# Mutating a minibinder against cytokinin riboside 5'-monophosphate phosphoribohydrolase

Target, from Alphaproteobacteria: MIKNFKDINLCVFCGSKKGISSDYEKMSIELGKIIAKNNIKLIYGGGEEGLMGVLANSVLYNGGTVEGILPSFFPKPSFQSQLFKLTVVKNMSERKDKFIGISDAFCILPGGIGTLDEFFEIITQKQLKIHNKPIILVNWKGYWNKLMDSMIFLEKSGFFHIPIRNLFTTVEMTYEILPVVSKEIIYK

Starting binder: MSLADRIRSLDPSDPDYDLFVRALDDGEAKELWNIYQDSDDPNLRIKILEALAEYVEYRREQRQ

Here is the predicted structure of the unmutated complex.
């Protein structure tokens, strides 16, 4: 286990919308405070909208560092802080490579299709042994239960090479994320 | 005895450690996290991280 998180890069994937409940925003704000207080660098998609923007703002407001990885054809965020770095990439393939290349661990908050695309990319590459980094799925109030049911059905149908439970760890609350990261991170 | 006092007295190699972790409920897990956030003691902080990680792992095992 690592005993402090200084210089750890945590990549967070989440919705580009805020969703239907104020609790999604509260979760993103709380995670941003945790990231900043523990001297973790946030790696994220680089947008300003939805839960992504809420999370990035929370980290910056609490004195933490943020790096956004943004395709050149997306709108740039307006953050004006020395704690914020924007890395512009040319396409989605380069963006995915950058997320995996600079991140020490991955965290998935509630989100939509883009969040699922990112989640499936990192678990696929872990199954292929391209990386062995921790992947934490935040299943707050069962948000991901229907996805998990579908994935378990696919596994039971015989289309998985290894148990999907070995690819990521499900947590229920934001305060469970860093304990899991501490346990699962392989010393980099 | 407080959760802080109990976890200070336990080592992961202690036979009572597993009993402590298995007995945690969600409210106690949150309280340990609050103690972690408020403490400057590195030994207490790492003990809390270890306990909460095992709490998550135990919950995963119970659901399989």

All structures here are computed, and the binding outcomes are predictions drawn from them, not measurements.

## Lys30Arg, Ala53Ser, Gln64Arg

Problem: With arginine in place of the binder's Lys30 and Gln64, and serine in place of its Ala53, would it hold the target more firmly?

Solution: No, about as firmly, by prediction, so the starting binder remains the current lead. Arg30 gains a salt bridge to target Glu30, but Arg64 approaches the like-charged target Arg165. Small Ser53 preserves alanine's packing against target Pro179 and Lys183.

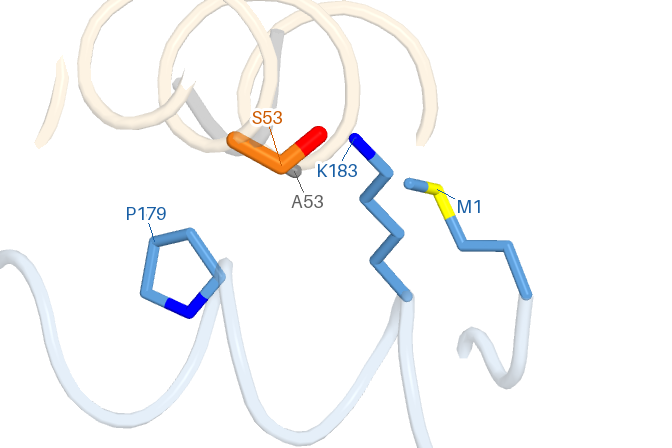
Ala53Ser near target Pro179 and Lys183, with the old side chain gray, the new orange and target residues blue. Only one of the repeated predictions is pictured each time, with dashes for its possible hydrogen bonds; the text goes by what most predictions agree on, which may be fewer bonds.

## Ile46Phe, Leu49Tyr, Glu50Met

Problem: Do phenylalanine in place of Ile46, tyrosine in place of Leu49 and methionine in place of Glu50 keep, gain or lose binding?

Solution: A large loss is predicted, with no reliable binding arrangement. The original residues, in helix 4, touch target Met1, Lys3, Phe5 and Pro179, where aromatic rings may fit poorly.

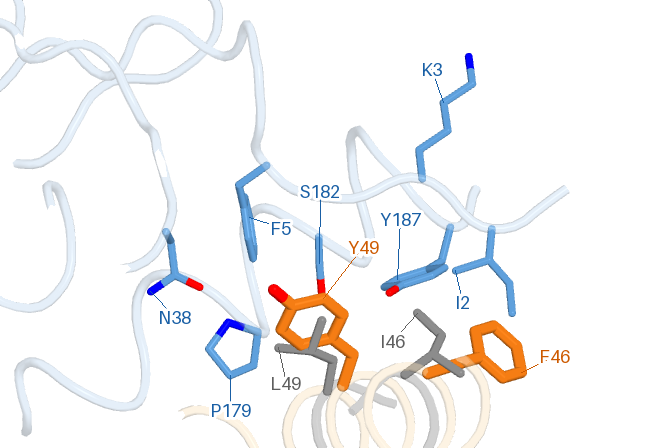
Leu49Tyr and Ile46Phe near target Lys3, Phe5 and Pro179.

## Asp26Ser, Asp38His, Arg45Leu

Problem: Are serine in place of Asp26, histidine in place of Asp38 and leucine in place of Arg45 harmful or helpful?

Solution: Harmful, the prediction says. Ser26 removes a negative charge near target Glu172, His38 still grazes target Lys37, and Leu45 loses a faint contact with target Asn38. These changes do not explain the decline.

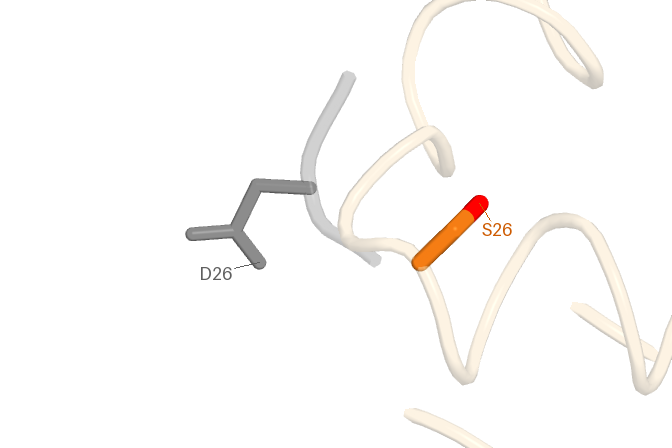
Asp26Ser, old binder overlaid on the new pose, with no target residue close enough to draw.

## Asp26Pro, Gln37Met, Arg60Glu

Problem: Would proline in place of Asp26, methionine in place of Gln37 and glutamate in place of Arg60 tighten the hold?

Solution: Yes, a firmer hold is predicted, and this mutant becomes the current lead. Pro26 removes the charge near target Glu172. Met37 trades a hydrogen bond to target Lys37 for hydrophobic packing on target Ile34. Position 60 gives up backbone hydrogen bonds and a like-charge encounter with target Arg165, instead bonding to target Thr170, though near Glu172. Binder Glu57 also pairs with target Lys183. No single mutation can be credited.

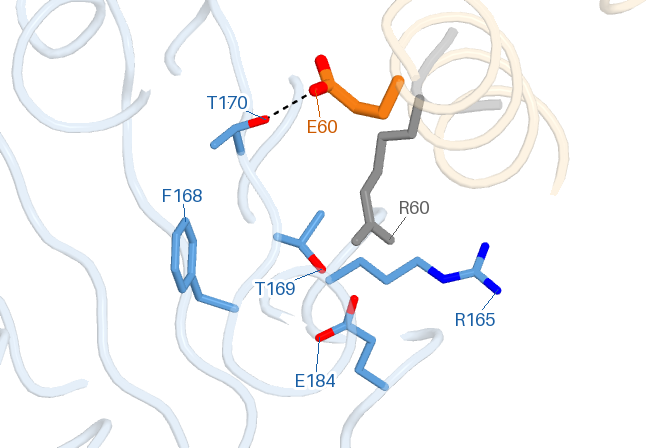
Arg60Glu near target Arg165, Thr169 and Thr170.

## Ile46Lys, Leu49Ile, Arg59Asn

Problem: Is binding kept, gained or lost with lysine in place of Ile46, isoleucine in place of Leu49 and asparagine in place of Arg59?

Solution: Much is expected to be lost. Short, neutral Asn59 forfeits salt bridges to target Glu172 and Glu176. Lys46 leaves target Lys3, perhaps repelled, while Ile49 retains leucine's partners.

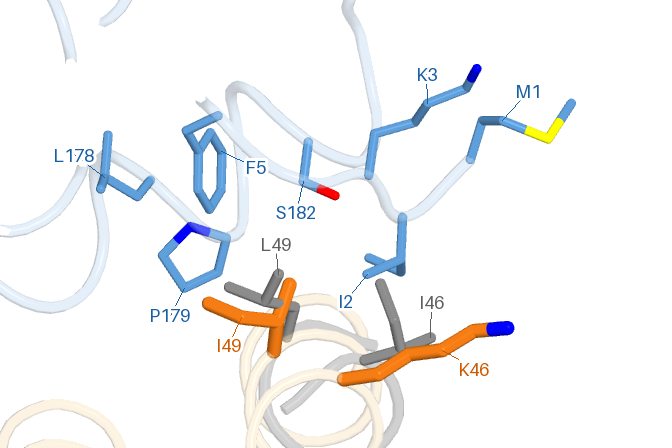
Leu49Ile and Ile46Lys near target Lys3, Phe5 and Pro179.

## Trp33Ile, Met37Tyr, Ala53Ile

Problem: Do isoleucine in place of both Trp33 and Ala53, and tyrosine in place of Met37, harm or help?

Solution: Severe harm is predicted, and no dependable complex emerges. Trp33, in helix 3, covers target Ile34, Tyr175, Leu178 and Pro179. Isoleucine may underfill that hydrophobic patch while crowding position 53.

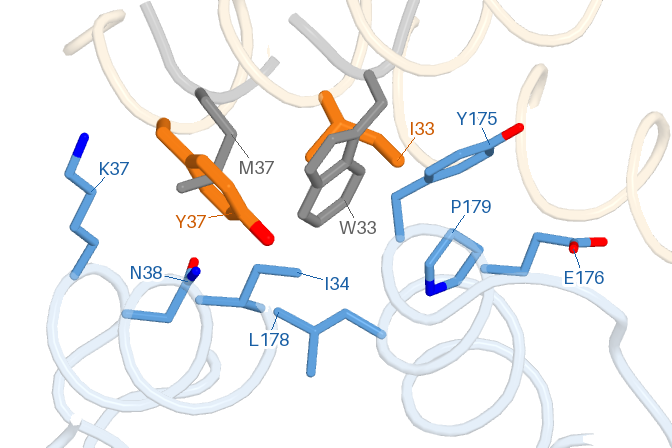
Met37Tyr and Trp33Ile near target Ile34, Lys37 and Tyr175.

## Ala29Gly, Lys30Gln, Tyr55Arg

Problem: Would glycine in place of Ala29, glutamine in place of Lys30 and arginine in place of Tyr55 give a firmer grip?

Solution: No, the modelled grip is similar, and the current lead stays. Gln30 packs against target Tyr175 as lysine does, suggesting the charge is dispensable. Positions 29 and 55 have little contact to lose.

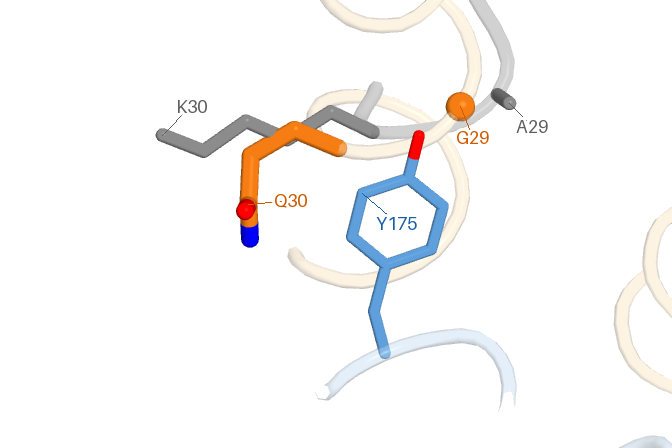
Lys30Gln and Ala29Gly near target Tyr175.

## Ala29Glu, Glu50Asn, Arg59Gln

Problem: How does binding fare with glutamate in place of Ala29, asparagine in place of Glu50 and glutamine in place of Arg59?

Solution: It is predicted to weaken. Gln59 drops both salt bridges, and Glu29 brings negative charge beside target Glu176; both changes seem unsuited to this acidic patch. Asn50 still touches target Met1.

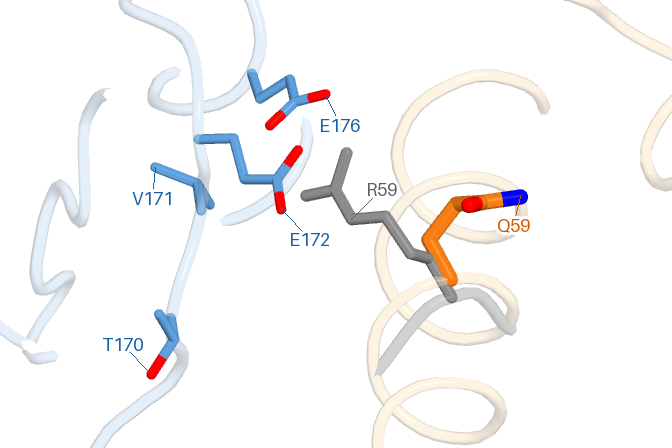
Arg59Gln near target Glu172 and Glu176.

## Trp33Phe, Ile46Met, Glu60Lys

Problem: Are phenylalanine in place of Trp33, methionine in place of Ile46 and lysine in place of Glu60 harmful or helpful?

Solution: Neither, by prediction, so none is carried forward. Phe33 keeps its aromatic packing except on target Pro179, and Met46 adds target Met1. Lys60 loses the bond to target Thr170, and binder Arg59 its bridge to target Glu176, so gains and losses may cancel.

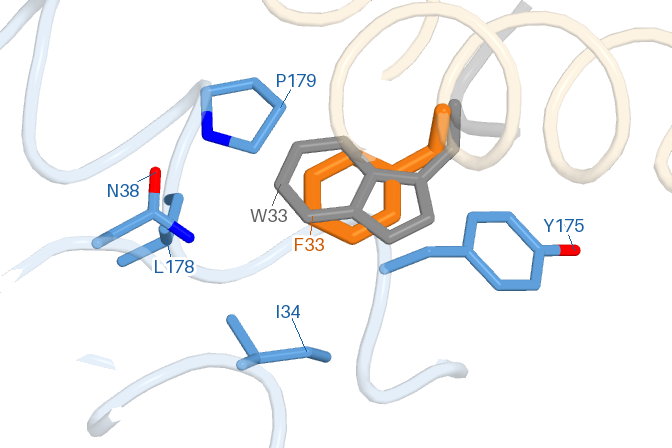
Trp33Phe near target Ile34, Tyr175 and Leu178.

## Lys30Met, Leu49Ile, Glu60Ala

Problem: Would methionine in place of Lys30, isoleucine in place of Leu49 and alanine in place of Glu60 strengthen the hold?

Solution: No, a weaker hold is expected. Ala60 loses target Thr170, and binder Arg59 loses target Glu176, but similar losses are tolerated in the previous mutant. Met30 and Ile49 keep their partners, leaving the cause unclear; isoleucine's branching may fit less well.

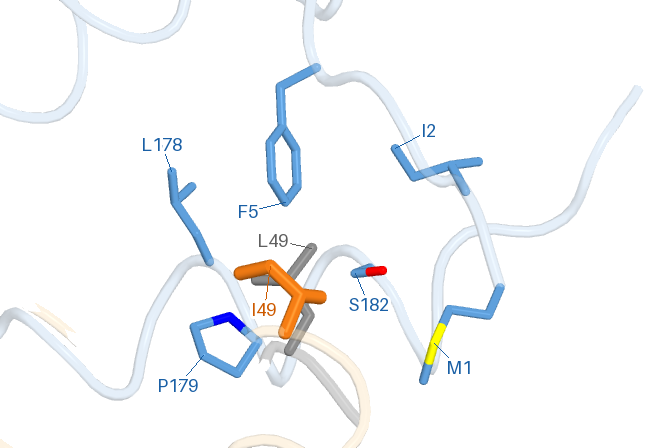
Leu49Ile near target Phe5 and Pro179.

## Trp33Phe, Leu52Lys, Glu57Gln

Problem: Do phenylalanine in place of Trp33, lysine in place of Leu52 and glutamine in place of Glu57 keep, gain or lose binding?

Solution: A steep loss is predicted, with the binder's placement uncertain. Phe33 is tolerated earlier, so suspicion falls on Lys52, a charge where leucine meets nonpolar target Pro179, or on losing Glu57's salt bridge to target Lys183.

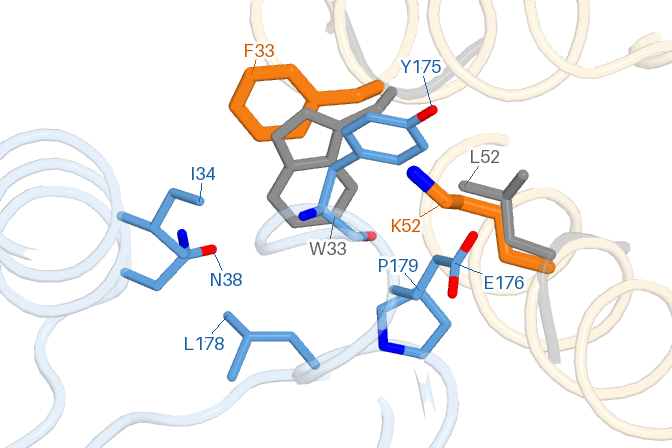
Trp33Phe and Leu52Lys, overlaid on the current lead's pose, near target Tyr175 and Pro179.

## Leu49Glu, Ala53His, Arg59Tyr

Problem: Do glutamate in place of Leu49, histidine in place of Ala53 and tyrosine in place of Arg59 harm or help?

Solution: They are predicted to do great harm, leaving no trustworthy arrangement. Charge beside target Phe5, bulk beside target Pro179 and removal of arginine's salt bridges could each contribute.

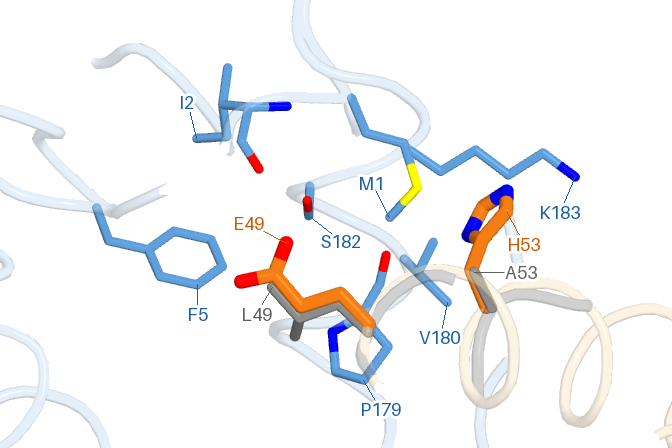
Leu49Glu and Ala53His, overlaid on the current lead's pose, near target Phe5, Pro179 and Lys183.

## Ala29Val, Glu57Asp, Arg59Asn

Problem: Would valine in place of Ala29, aspartate in place of Glu57 and asparagine in place of Arg59 bind more firmly?

Solution: No, less firmly in the model. Val29 gains packing on target Tyr175 and Asp57 still pairs with target Lys183, leaving Arg59's lost salt bridges the likeliest cause.

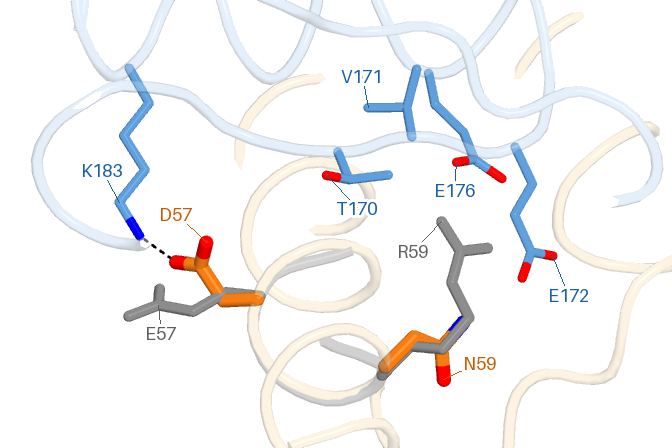
Arg59Asn and Glu57Asp near target Glu172, Glu176 and Lys183.

## Ala29His, Lys30Arg, Glu60Pro

Problem: What happens to binding with histidine in place of Ala29, arginine in place of Lys30 and proline in place of Glu60?

Solution: It is expected to fall sharply, although His29 packs against target Tyr175 and Arg30 pairs with target Glu30. Pro60 loses target Thr170 and, lacking a backbone amide hydrogen, may distort helix 4.

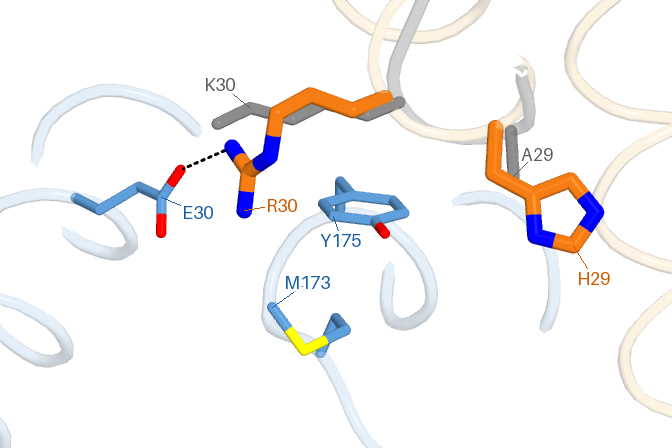
Lys30Arg and Ala29His near target Glu30 and Tyr175.

## Tyr36Phe, Leu52Arg, Arg59Met

Problem: Are phenylalanine in place of Tyr36, arginine in place of Leu52 and methionine in place of Arg59 harmful or helpful?

Solution: Very harmful, by prediction, with no convincing complex. Phe36 lacks the hydroxyl for bonding to target Asn38, Met59 cannot form salt bridges, and position 52 again brings charge toward target Pro179. Any could matter.

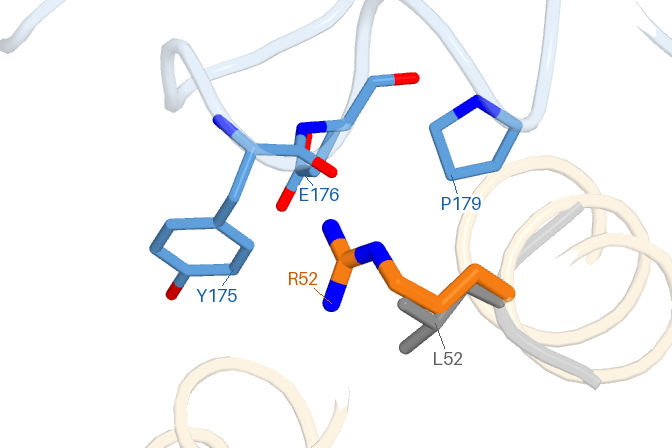
Leu52Arg, overlaid on the current lead's pose, near target Tyr175, Glu176 and Pro179.

## Trp33Phe, Glu50Gln, Glu54Asp

Problem: Would phenylalanine in place of Trp33, glutamine in place of Glu50 and aspartate in place of Glu54 hold the target more firmly?

Solution: Yes, the computed hold is firmer, making this the current lead. Gln50 keeps target Met1, Asp54 keeps the salt bridge to target Lys183, and binder Tyr36 adds packing on target Asn38. Yet Phe33 covers only target Ile34 and Tyr175, and binder Glu60 releases target Thr170, so contacts do not readily explain the gain.

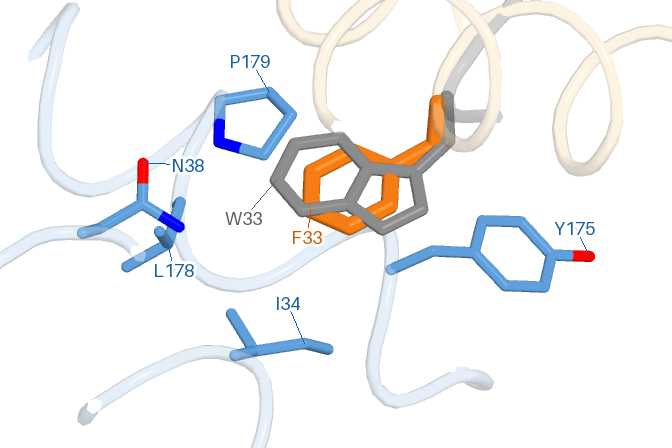
Trp33Phe near target Ile34, Asn38 and Tyr175.

## Lys30Gln, Ile48Val, Glu57Gln

Problem: Is binding kept, gained or lost with glutamine in place of Lys30 and Glu57, and valine in place of Ile48?

Solution: It is likely kept, and the current lead stands. Gln30 still rests on target Tyr175, and position 48 makes no lasting target contact. Gln57 substitutes a hydrogen bond for the salt bridge to target Lys183, which points toward Lys52 in the earlier mutant containing Gln57.

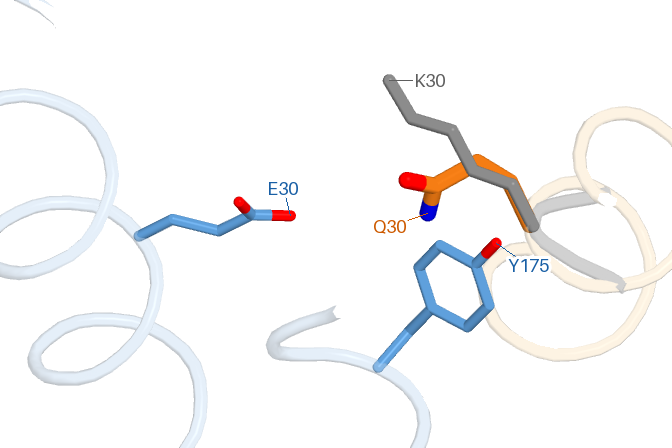
Lys30Gln near target Glu30 and Tyr175.

## Leu49Tyr, Ala53Trp, Tyr55Asn

Problem: Do tyrosine in place of Leu49, tryptophan in place of Ala53 and asparagine in place of Tyr55 harm or help?

Solution: Heavy harm is predicted, with no reliable placement. Tyr55 only brushes the target, whereas Leu49 and Ala53 both lie against target Pro179, where large rings probably lack room.

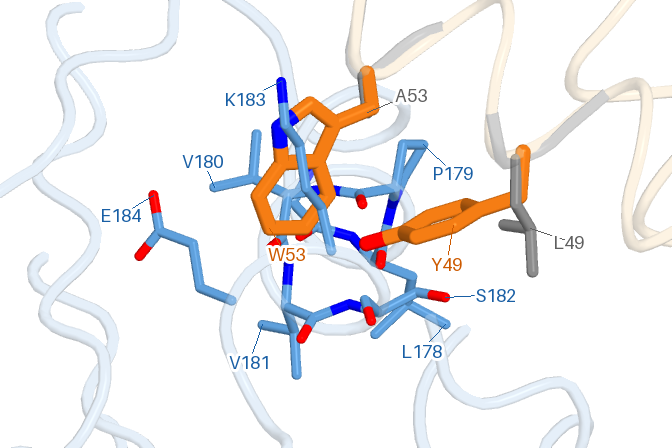
Leu49Tyr and Ala53Trp, overlaid on the current lead's pose, near target Pro179 and Lys183.

## What this target wants

The best design carries Pro26, Phe33, Met37, Gln50, Asp54 and Glu60, and has a confidently modelled interface and better predicted binding than the start.

Final binder: MSLADRIRSLDPSDPDYDLFVRALDPGEAKELFNIYMDSDDPNLRIKILQALADYVEYREEQRQ

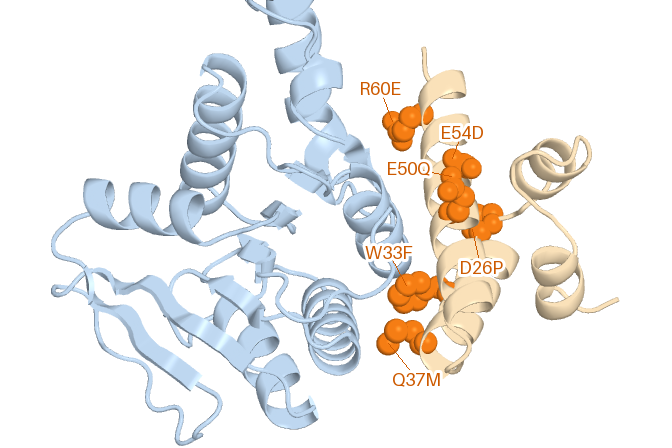
The final complex, target pale blue and binder pale orange, with changed side chains as orange spheres.

Mutations come in groups, so preferences at single positions are inferences. The predictions favor a nonpolar center: an aromatic residue at binder position 33 against target Ile34 and Tyr175, methionine at 37 beside it, leucines at 49 and 52 around target Pro179, and small alanine or serine at 53. Isoleucine or methionine suits 46.

Around that center, they favor binder Arg59 facing target Glu172 and Glu176, with Arg63 also pairing with Glu172; every mutant replacing Arg59 fares worse. The best design also sets acidic residues at 54 and 57 against target Lys183, and Tyr36 against target Asn38. Binder position 30 accepts lysine, arginine or glutamine, and 57 accepts glutamine.

The predictions argue against replacing Leu49, even with isoleucine, and against positive charge at 52, bulk at 53 and proline at 60.